# Designing a nanobody against a bacterial (2Fe-2S) ferredoxin domain-containing protein

This site on a bacterial (2Fe-2S) ferredoxin domain-containing protein poses a mixed chemical problem. Arginines and glutamates lie beside nonpolar side chains and exposed loop backbone, so a binder must cover greasy surface without stranding polar groups. All structures and binding outcomes here are computed predictions, unsupported by affinity measurements.

Target sequence: MSGVDPRARLEAIARALSIGRAERHVFVCVPSCAKCAPPGAGERAWKHLKKRLKELGLDSPPPRWRGEPLEKLPETPAGTGRVLRTKVDCLRICEQGPIVVVYPDGTWYRGVDEQVMERIVTEHLVAGRPVEEHVFAVAPL

Starting nanobody: QVQLVESGGGLVQAGGSLRLSCAASGSSYKIPYMGWYRQAPGKQRELVAAIYDNGKIDYADSVKGRFTLSRDNAKNTVYLQMNSLKPEDTAVYYCNVRRLDAYWGQGTQVTVSS

A model of the two together, with the target as the first chain:
């Protein structure tokens, strides 16, 4: 990799993921313990979010660049990469999970099973209307 | 760039029917939210009906049982069948589509005379 700046590689990956262009970032708490949510509920909600964002063309291309030269990184198709999503182990609110937050709106959701996640995607992300009965805090960035 | 072409508005007597249509063009991908809002003079724009890509349909309480929303995915076109029209349904009806950005039609007048 002579002549390739390691920082430049990370910058190229960030561009391919549209990190600086995303309009929303969804964090889903998928804890390793069972105390915060019904078993498996967080993982099912997370998988549903990923599937729906891909179907809607709102996510970034999958990260298939591990070990690939920079020139092989996928380009972000027009109109995609608008919603980042991140699975986290803990959001420090360890009850009534799965816990989800949507930024920059700062909308915090409780009890986000697969069905509630579908409502977050369609009603909040697509239609601009938060799923109010599951909101417990609003703290915009 | 999404462009919206609305049609089907007009004048109708109370108890009559109208069918609105809205065709969306300029998108290479499925539009996940399509619907209708309306605005009467001096009132705020309100949701009438919207259909999601998962098949869910939301109706305003005031139109349930009288209005039917449907979509032709191949044509990116949404239809609002309005039956049993009342003078209170008189408004400008706006097509709305969303995929994060909202796109609005120019509006079509619906007038229901007594």
């Amino acid at each position: 990799m002579s002549g390739v700046d390691p920082r430049a590689r990370l910058e190229a990956i960030a561009r391919a993921l549209s990190i600086g262009r995303a309009e929303r970032h969804v964090f889903v708490c998928v804890p390793s313990c069972a105390k915060c949510a019904p078993p498996g509920a967080g993982e099912r909600a997370w998988k549903h979010l990923k599937k729906r964002l891909k179907e809607l063309g709102l996510d970034s291309p999958p990260p298939r660049w591990r070990g690939e030269p920079l020139e092989k990184l996928p380009e972000t198709p027009a109109g995609t990469g608008r919603v980042l999503r991140t699975k986290v182990d803990c959001l420090r609110i360890c009850e009534q999970g799965p816990i989800v937050v949507v930024y920059p709106d700062g909308t915090w959701y409780r009890g986000v099973d697969e069905q509630v996640m579908e409502r977050i995607v369609t009603e909040h992300l697509v239609a601009g209307r938060p799923v109010e009965e599951h909101v417990f805090a609003v703290a915009p960035l | 760039q999404v462009q919206l072409v609305e049609s089907g508005g007009g004048l109708v007597q109370a108890g009559g029917s109208l069918r609105l249509s809205c065709a969306a063009s300029g998108s290479s991908y499925k539009i996940p939210y399509m619907g209708w809002y309306r605005q009467a003079p001096g009132k705020q724009r309100e949701l009438v009906a919207a259909i999601y890509d998962n098949g869910k349909i939301d109706y305003a309480d005031s139109v349930k049982g009288r209005f039917t929303l449907s979509r032709d995915n191949a044509k990116n076109t949404v239809y609002l069948q309005m039956n049993s029209l009342k003078p209170e349904d008189t408004a400008v009806y706006y097509c709305n589509v969303r995929r994060l950005d909202a796109y609005w039609g120019q509006g079509t007048q619906v007038t229901v005379s007594s």

Numbering is sequential along each chain, with no antibody scheme. Every substitution is in the nanobody and is made on the parent sequence, the best design so far.

Step 1. The CDR2 substitution p.Asp53Phe is predicted to be very harmful. Asp53 forms a salt bridge with Arg52 in a target helix, and the variant has no reliable docking. Replacing a small anion with a bulky neutral ring probably leaves that arginine without a partner.

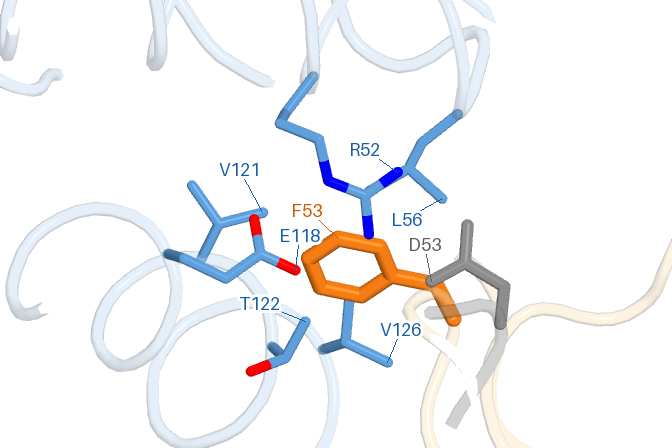
p.Asp53Phe overlaid on the parent pose near target Arg52 and Glu118, with the old side chain gray, the new one orange and target residues blue. Here and below, any dashes link polar atoms that lie close in one sampled model; the text goes by what most predictions agree on, which may be fewer bonds.

Step 2. The pair p.Asp58Asn/p.Leu100Ile is also predicted to be very harmful. In the parent, Asp58 of CDR2 pairs with target Arg129, while Leu100 of CDR3 rests against target Glu23, Arg82 and Leu125. Either the lost charge or the altered branching could explain why no dependable complex emerges.

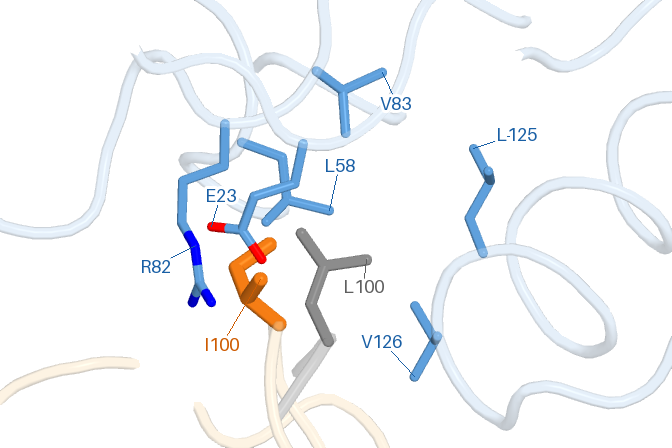
p.Leu100Ile overlaid on the parent pose near target Glu23, Arg82 and Leu125.

Step 3. For p.Tyr52Glu/p.Arg99Ala, the prediction is severe harm. Tyr52 of CDR2 lies against target Thr122 and Glu123 and hydrogen-bonds to Arg129. Arg99 of CDR3 touches target Leu58 and hydrogen-bonds to the backbone of Leu56, Gly57 and Gly79. Glutamate would bring like charges together and alanine cannot reach that backbone, so either may account for the uncertain docking.

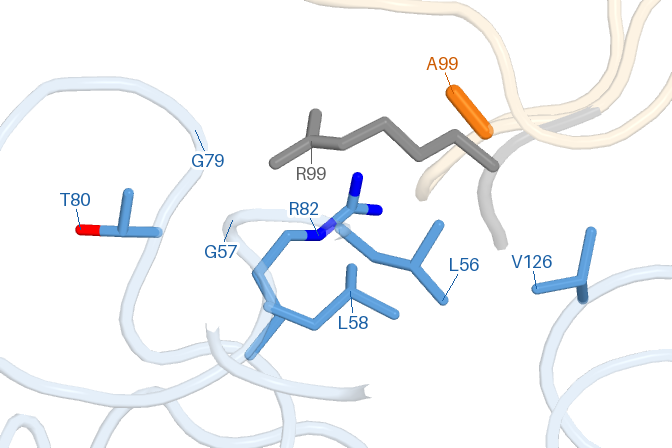
p.Arg99Ala overlaid on the parent pose near target Leu56, Gly57, Leu58 and Gly79.

Step 4. On its own, p.Asp58Ser is predicted to be very harmful. Serine cannot preserve the salt bridge to target Arg129, and the nanobody finds no convincing placement. Together with step 2, this suggests that position 58 needs its negative charge.

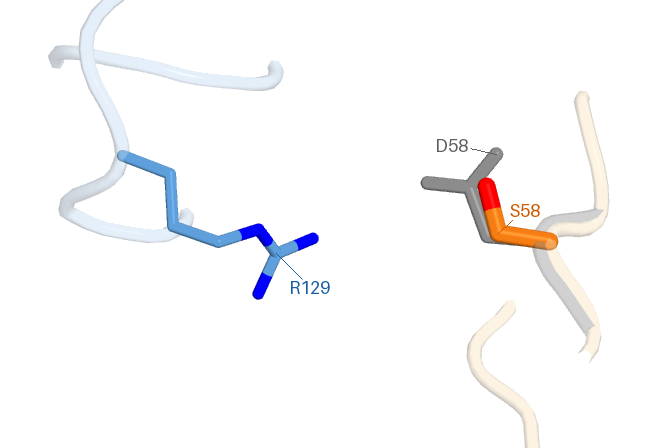
p.Asp58Ser overlaid on the parent pose beside target Arg129.

Step 5. Combining p.Tyr52Phe/p.Asp101Leu is predicted to be severely harmful. Phenylalanine lacks the hydroxyl that bonds to target Arg129. Leucine removes a CDR3 salt bridge to target Arg82, although it also removes a like charge near Glu23. Without a trustworthy complex, these effects cannot be separated.

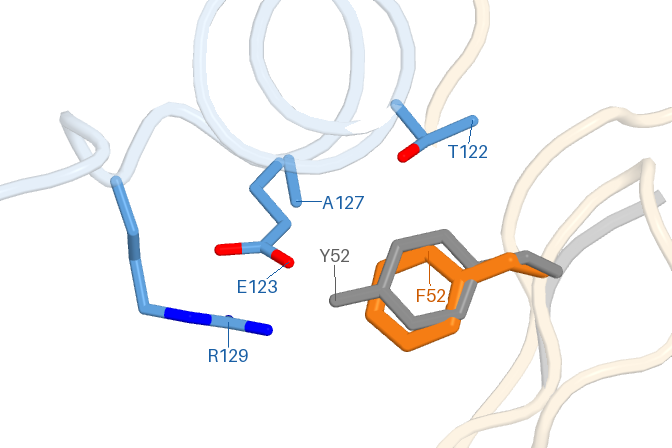
p.Tyr52Phe overlaid on the parent pose near target Thr122, Glu123 and Arg129.

Step 6. The single substitution p.Leu100Gln is predicted to be very harmful, with no reliable docking. Leu100 covers target Leu125 and lies along Glu23 and Arg82. Despite those charged neighbours, a polar amide appears to be a poor replacement for hydrocarbon.

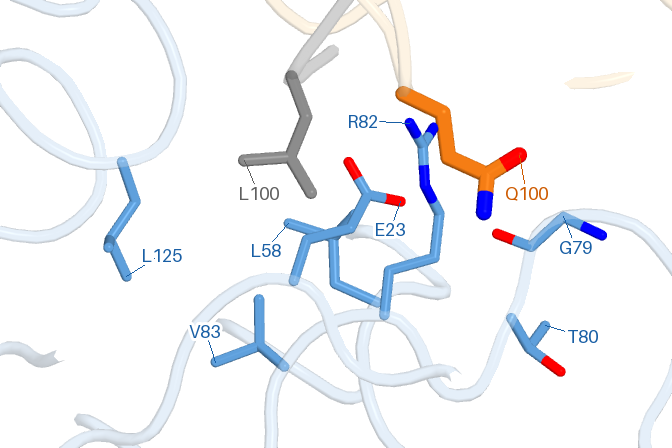
p.Leu100Gln overlaid on the parent pose near target Glu23, Arg82 and Leu125.

Step 7. The pair p.Tyr52Phe/p.Arg99Ile is predicted to be helpful and becomes the parent sequence. Phe52 gives up the hydrogen bond to target Arg129 and sits against Thr122 and Ala127. Ile99 keeps contact with target Leu58, losing both the backbone hydrogen bonds and the unfavourable closeness to Arg82. In CDR1, Tyr29 gains contact with target Leu56, and Lys30 forms a backbone hydrogen bond with Glu55, though it nears the like-charged Arg52.

Relief of repulsion and new packing may both contribute, so neither substitution earns sole credit. Tolerance of Phe52 here does point to Leu101 as the likelier problem in step 5.

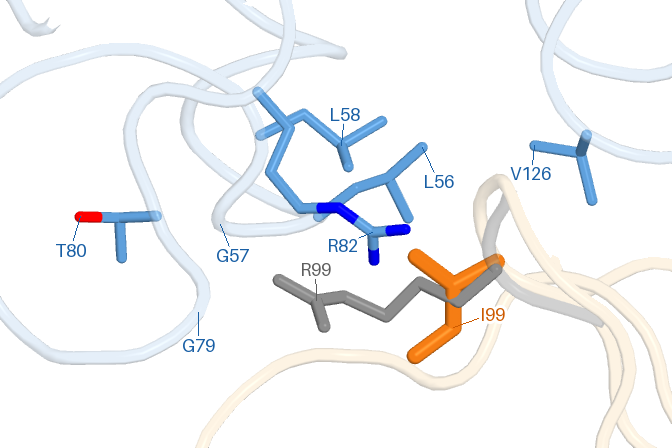
p.Arg99Ile near target Leu56, Leu58 and Arg82.

Step 8. The isomer swap p.Ile99Leu is predicted to be harmful. Leu99 still meets target Leu58 and adds a hydrogen bond to Arg82 involving backbone. However, Lys30 loses its bond to target Glu55, and Asp101 again approaches target Glu23. These small shifts may outweigh the added bond, and Ile99 stays.

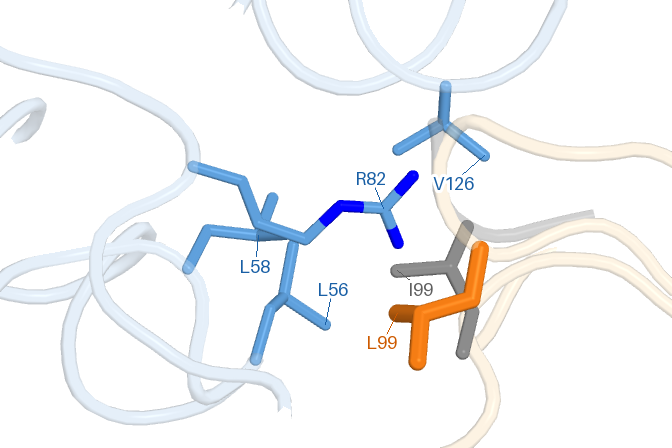
p.Ile99Leu near target Leu58 and Arg82.

Step 9. With p.Tyr29Phe/p.Asp53Asn, the predicted effect is very harmful. In the parent, Tyr29 lies against target Leu56, Gly57 and Thr80, and Asp53 pairs with Arg52 despite the nearby Glu118. The variant cannot be placed with confidence. Step 1 makes the lost salt bridge a plausible cause, but it is not isolated here.

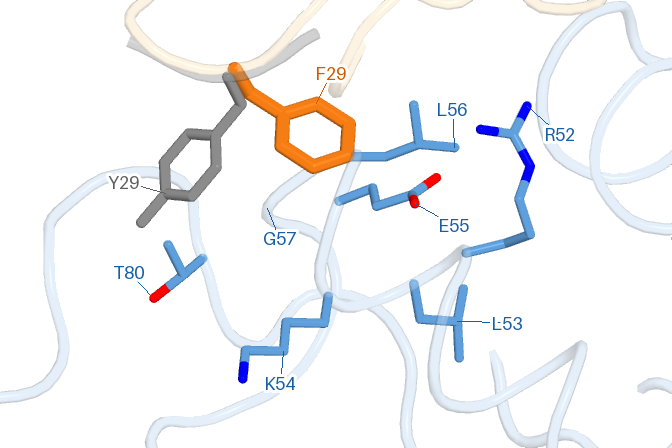
p.Tyr29Phe overlaid on the parent pose near target Leu56, Gly57 and Thr80.

Step 10. Enlarging a CDR3 side chain through p.Leu100Trp is predicted to be harmful. Tryptophan keeps leucine's contacts with target Glu23, Leu58, Arg82, Val83 and Leu125, reaches Arg24 and hydrogen-bonds to Glu23. Meanwhile, Tyr33 of CDR1 loses contact with target Val126. The large ring may displace the nanobody, so extra local contacts need not mean a better fit.

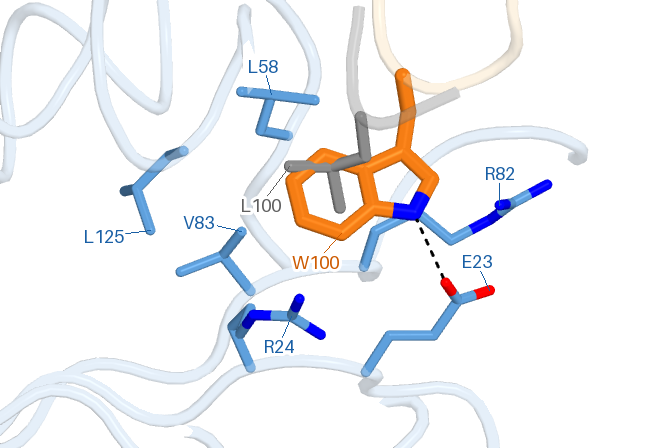
p.Leu100Trp near target Glu23, Arg24, Arg82 and Leu125.

Step 11. The CDR3 pair p.Arg98Met/p.Ile99Gln is predicted to be severely harmful. Arg98 lies against target Val126 and hydrogen-bonds to its backbone, which a methionine side chain is ill equipped to do. Glutamine puts an amide where Ile99 meets target Leu58. No credible complex emerges to distinguish the two effects.

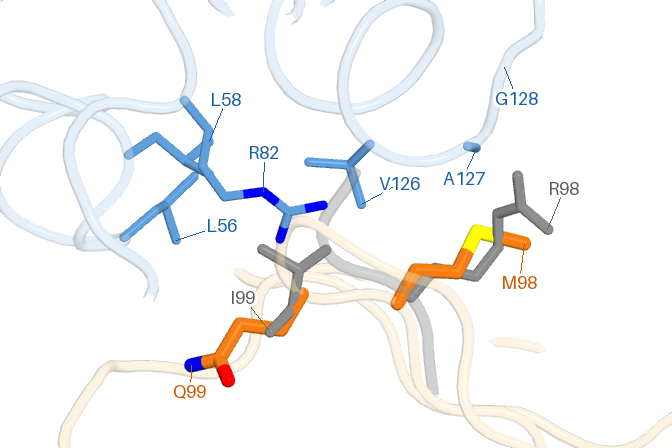
p.Arg98Met/p.Ile99Gln overlaid on the parent pose near target Leu58 and Val126.

Step 12. At the same positions, p.Arg98Ser/p.Ile99Arg is predicted to be helpful, and both substitutions are carried forward. Ser98 keeps a hydrogen bond to the backbone of target Val126 without arginine's packing. Arg99 recovers its bonds to the backbone of target Leu56, Gly57 and Gly79, although it again lies near Arg82.

Elsewhere, Tyr33 regains a hydrogen bond to target Arg129, and Lys30 moves clear of target Arg52. Tyr29 leaves target Leu56 and Thr80 for Gly79 and a bond to the Ala78 backbone. Arg99 may be easier to accommodate beside a small neutral residue, but the pair is assessed only together.

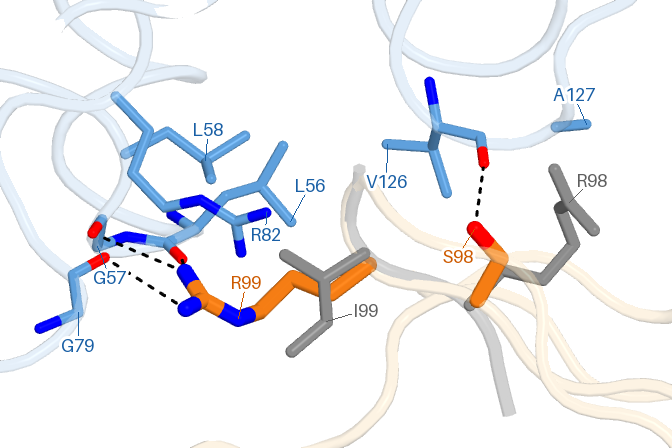
p.Arg98Ser/p.Ile99Arg near target Leu56, Gly57, Gly79 and Val126.

Step 13. Alone, p.Tyr29Phe is predicted to be helpful and enters the parent sequence. The ring loses its hydrogen bond to the backbone of target Ala78, stays against Gly57 and Gly79, and picks up Thr80. Close packing on these loops seems to matter more than the hydroxyl. This strengthens the suspicion of Asn53 in step 9, although the parent differs.

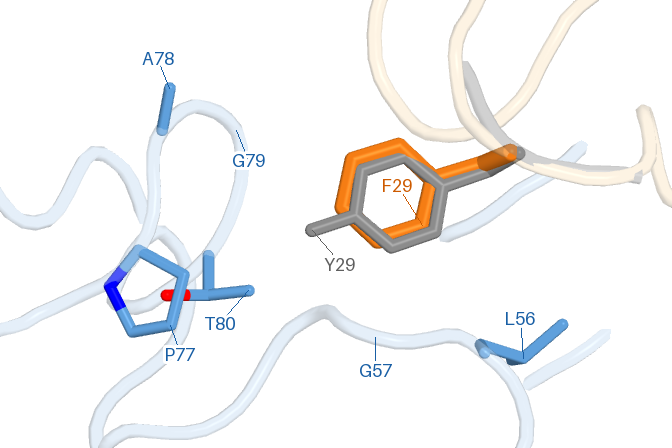
p.Tyr29Phe near target Gly57, Ala78, Gly79 and Thr80.

Step 14. Two valines, p.Phe52Val/p.Arg99Val, are predicted to be very harmful. Val52 retains only target Thr122, losing Glu123 and Ala127. Val99 merely grazes target Leu58, Arg82 and Val126, and the Asp58 salt bridge to target Arg129 disappears. One or both side chains are probably too short.

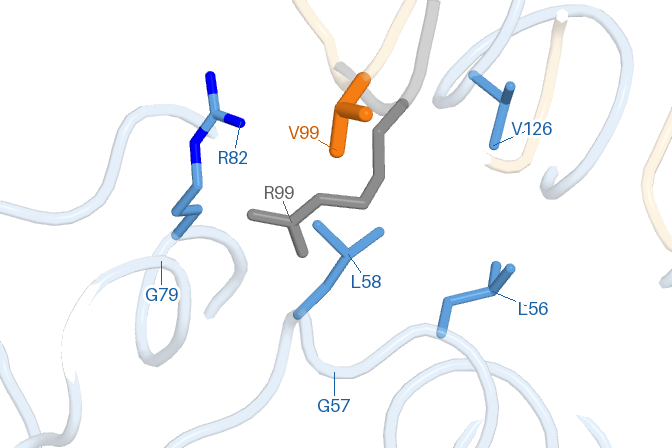
p.Arg99Val near target Leu58, Arg82 and Val126.

Step 15. For p.Leu100Val/p.Asp101Gly, the prediction is severe harm, with no dependable docking. Valine shortens the side chain that covers target Val83 and Leu125, while glycine removes the salt bridge to Arg82 and may loosen CDR3. Either could be responsible.

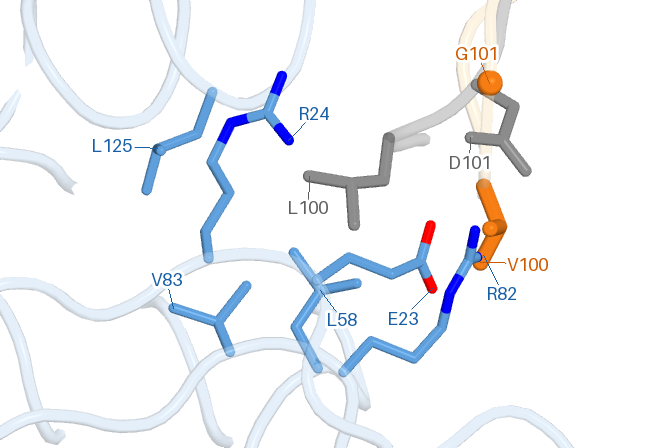
p.Leu100Val/p.Asp101Gly overlaid on the parent pose near target Arg82, Val83 and Leu125.

The best design is that of step 13, carrying p.Tyr29Phe/p.Tyr52Phe/p.Arg98Ser. Its interface is modelled with confidence, and it is predicted to be a large improvement on the start.

Final nanobody: QVQLVESGGGLVQAGGSLRLSCAASGSSFKIPYMGWYRQAPGKQRELVAAIFDNGKIDYADSVKGRFTLSRDNAKNTVYLQMNSLKPEDTAVYYCNVSRLDAYWGQGTQVTVSS

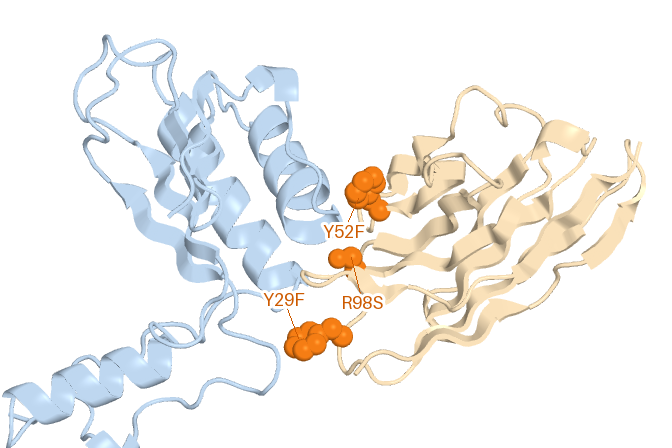
The final complex, with the target pale blue, the nanobody pale orange and side chains that differ from the start as orange spheres.

Against this target, the predictions favour aspartates at nanobody positions 53, 58 and 101, facing target Arg52, Arg129 and Arg82 respectively. The evidence for 101 comes only from paired substitutions. They also favour phenylalanine at 29 against the target's glycine-containing loops, phenylalanine at 52 against the helix bearing Thr122 and Ala127, and leucine at 100 over Leu125. Serine at 98 with arginine at 99 supplies hydrogen bonds to target backbone, while isoleucine is workable at 99 beside Arg98. Nanobody Pro32, Tyr33, Tyr37, Asn54 and Lys56 also contact the target but are never varied.

The changes to avoid, by these predictions, are removing any of the three aspartates, placing a polar or oversized residue at 100, and shrinking 52 and 99 together.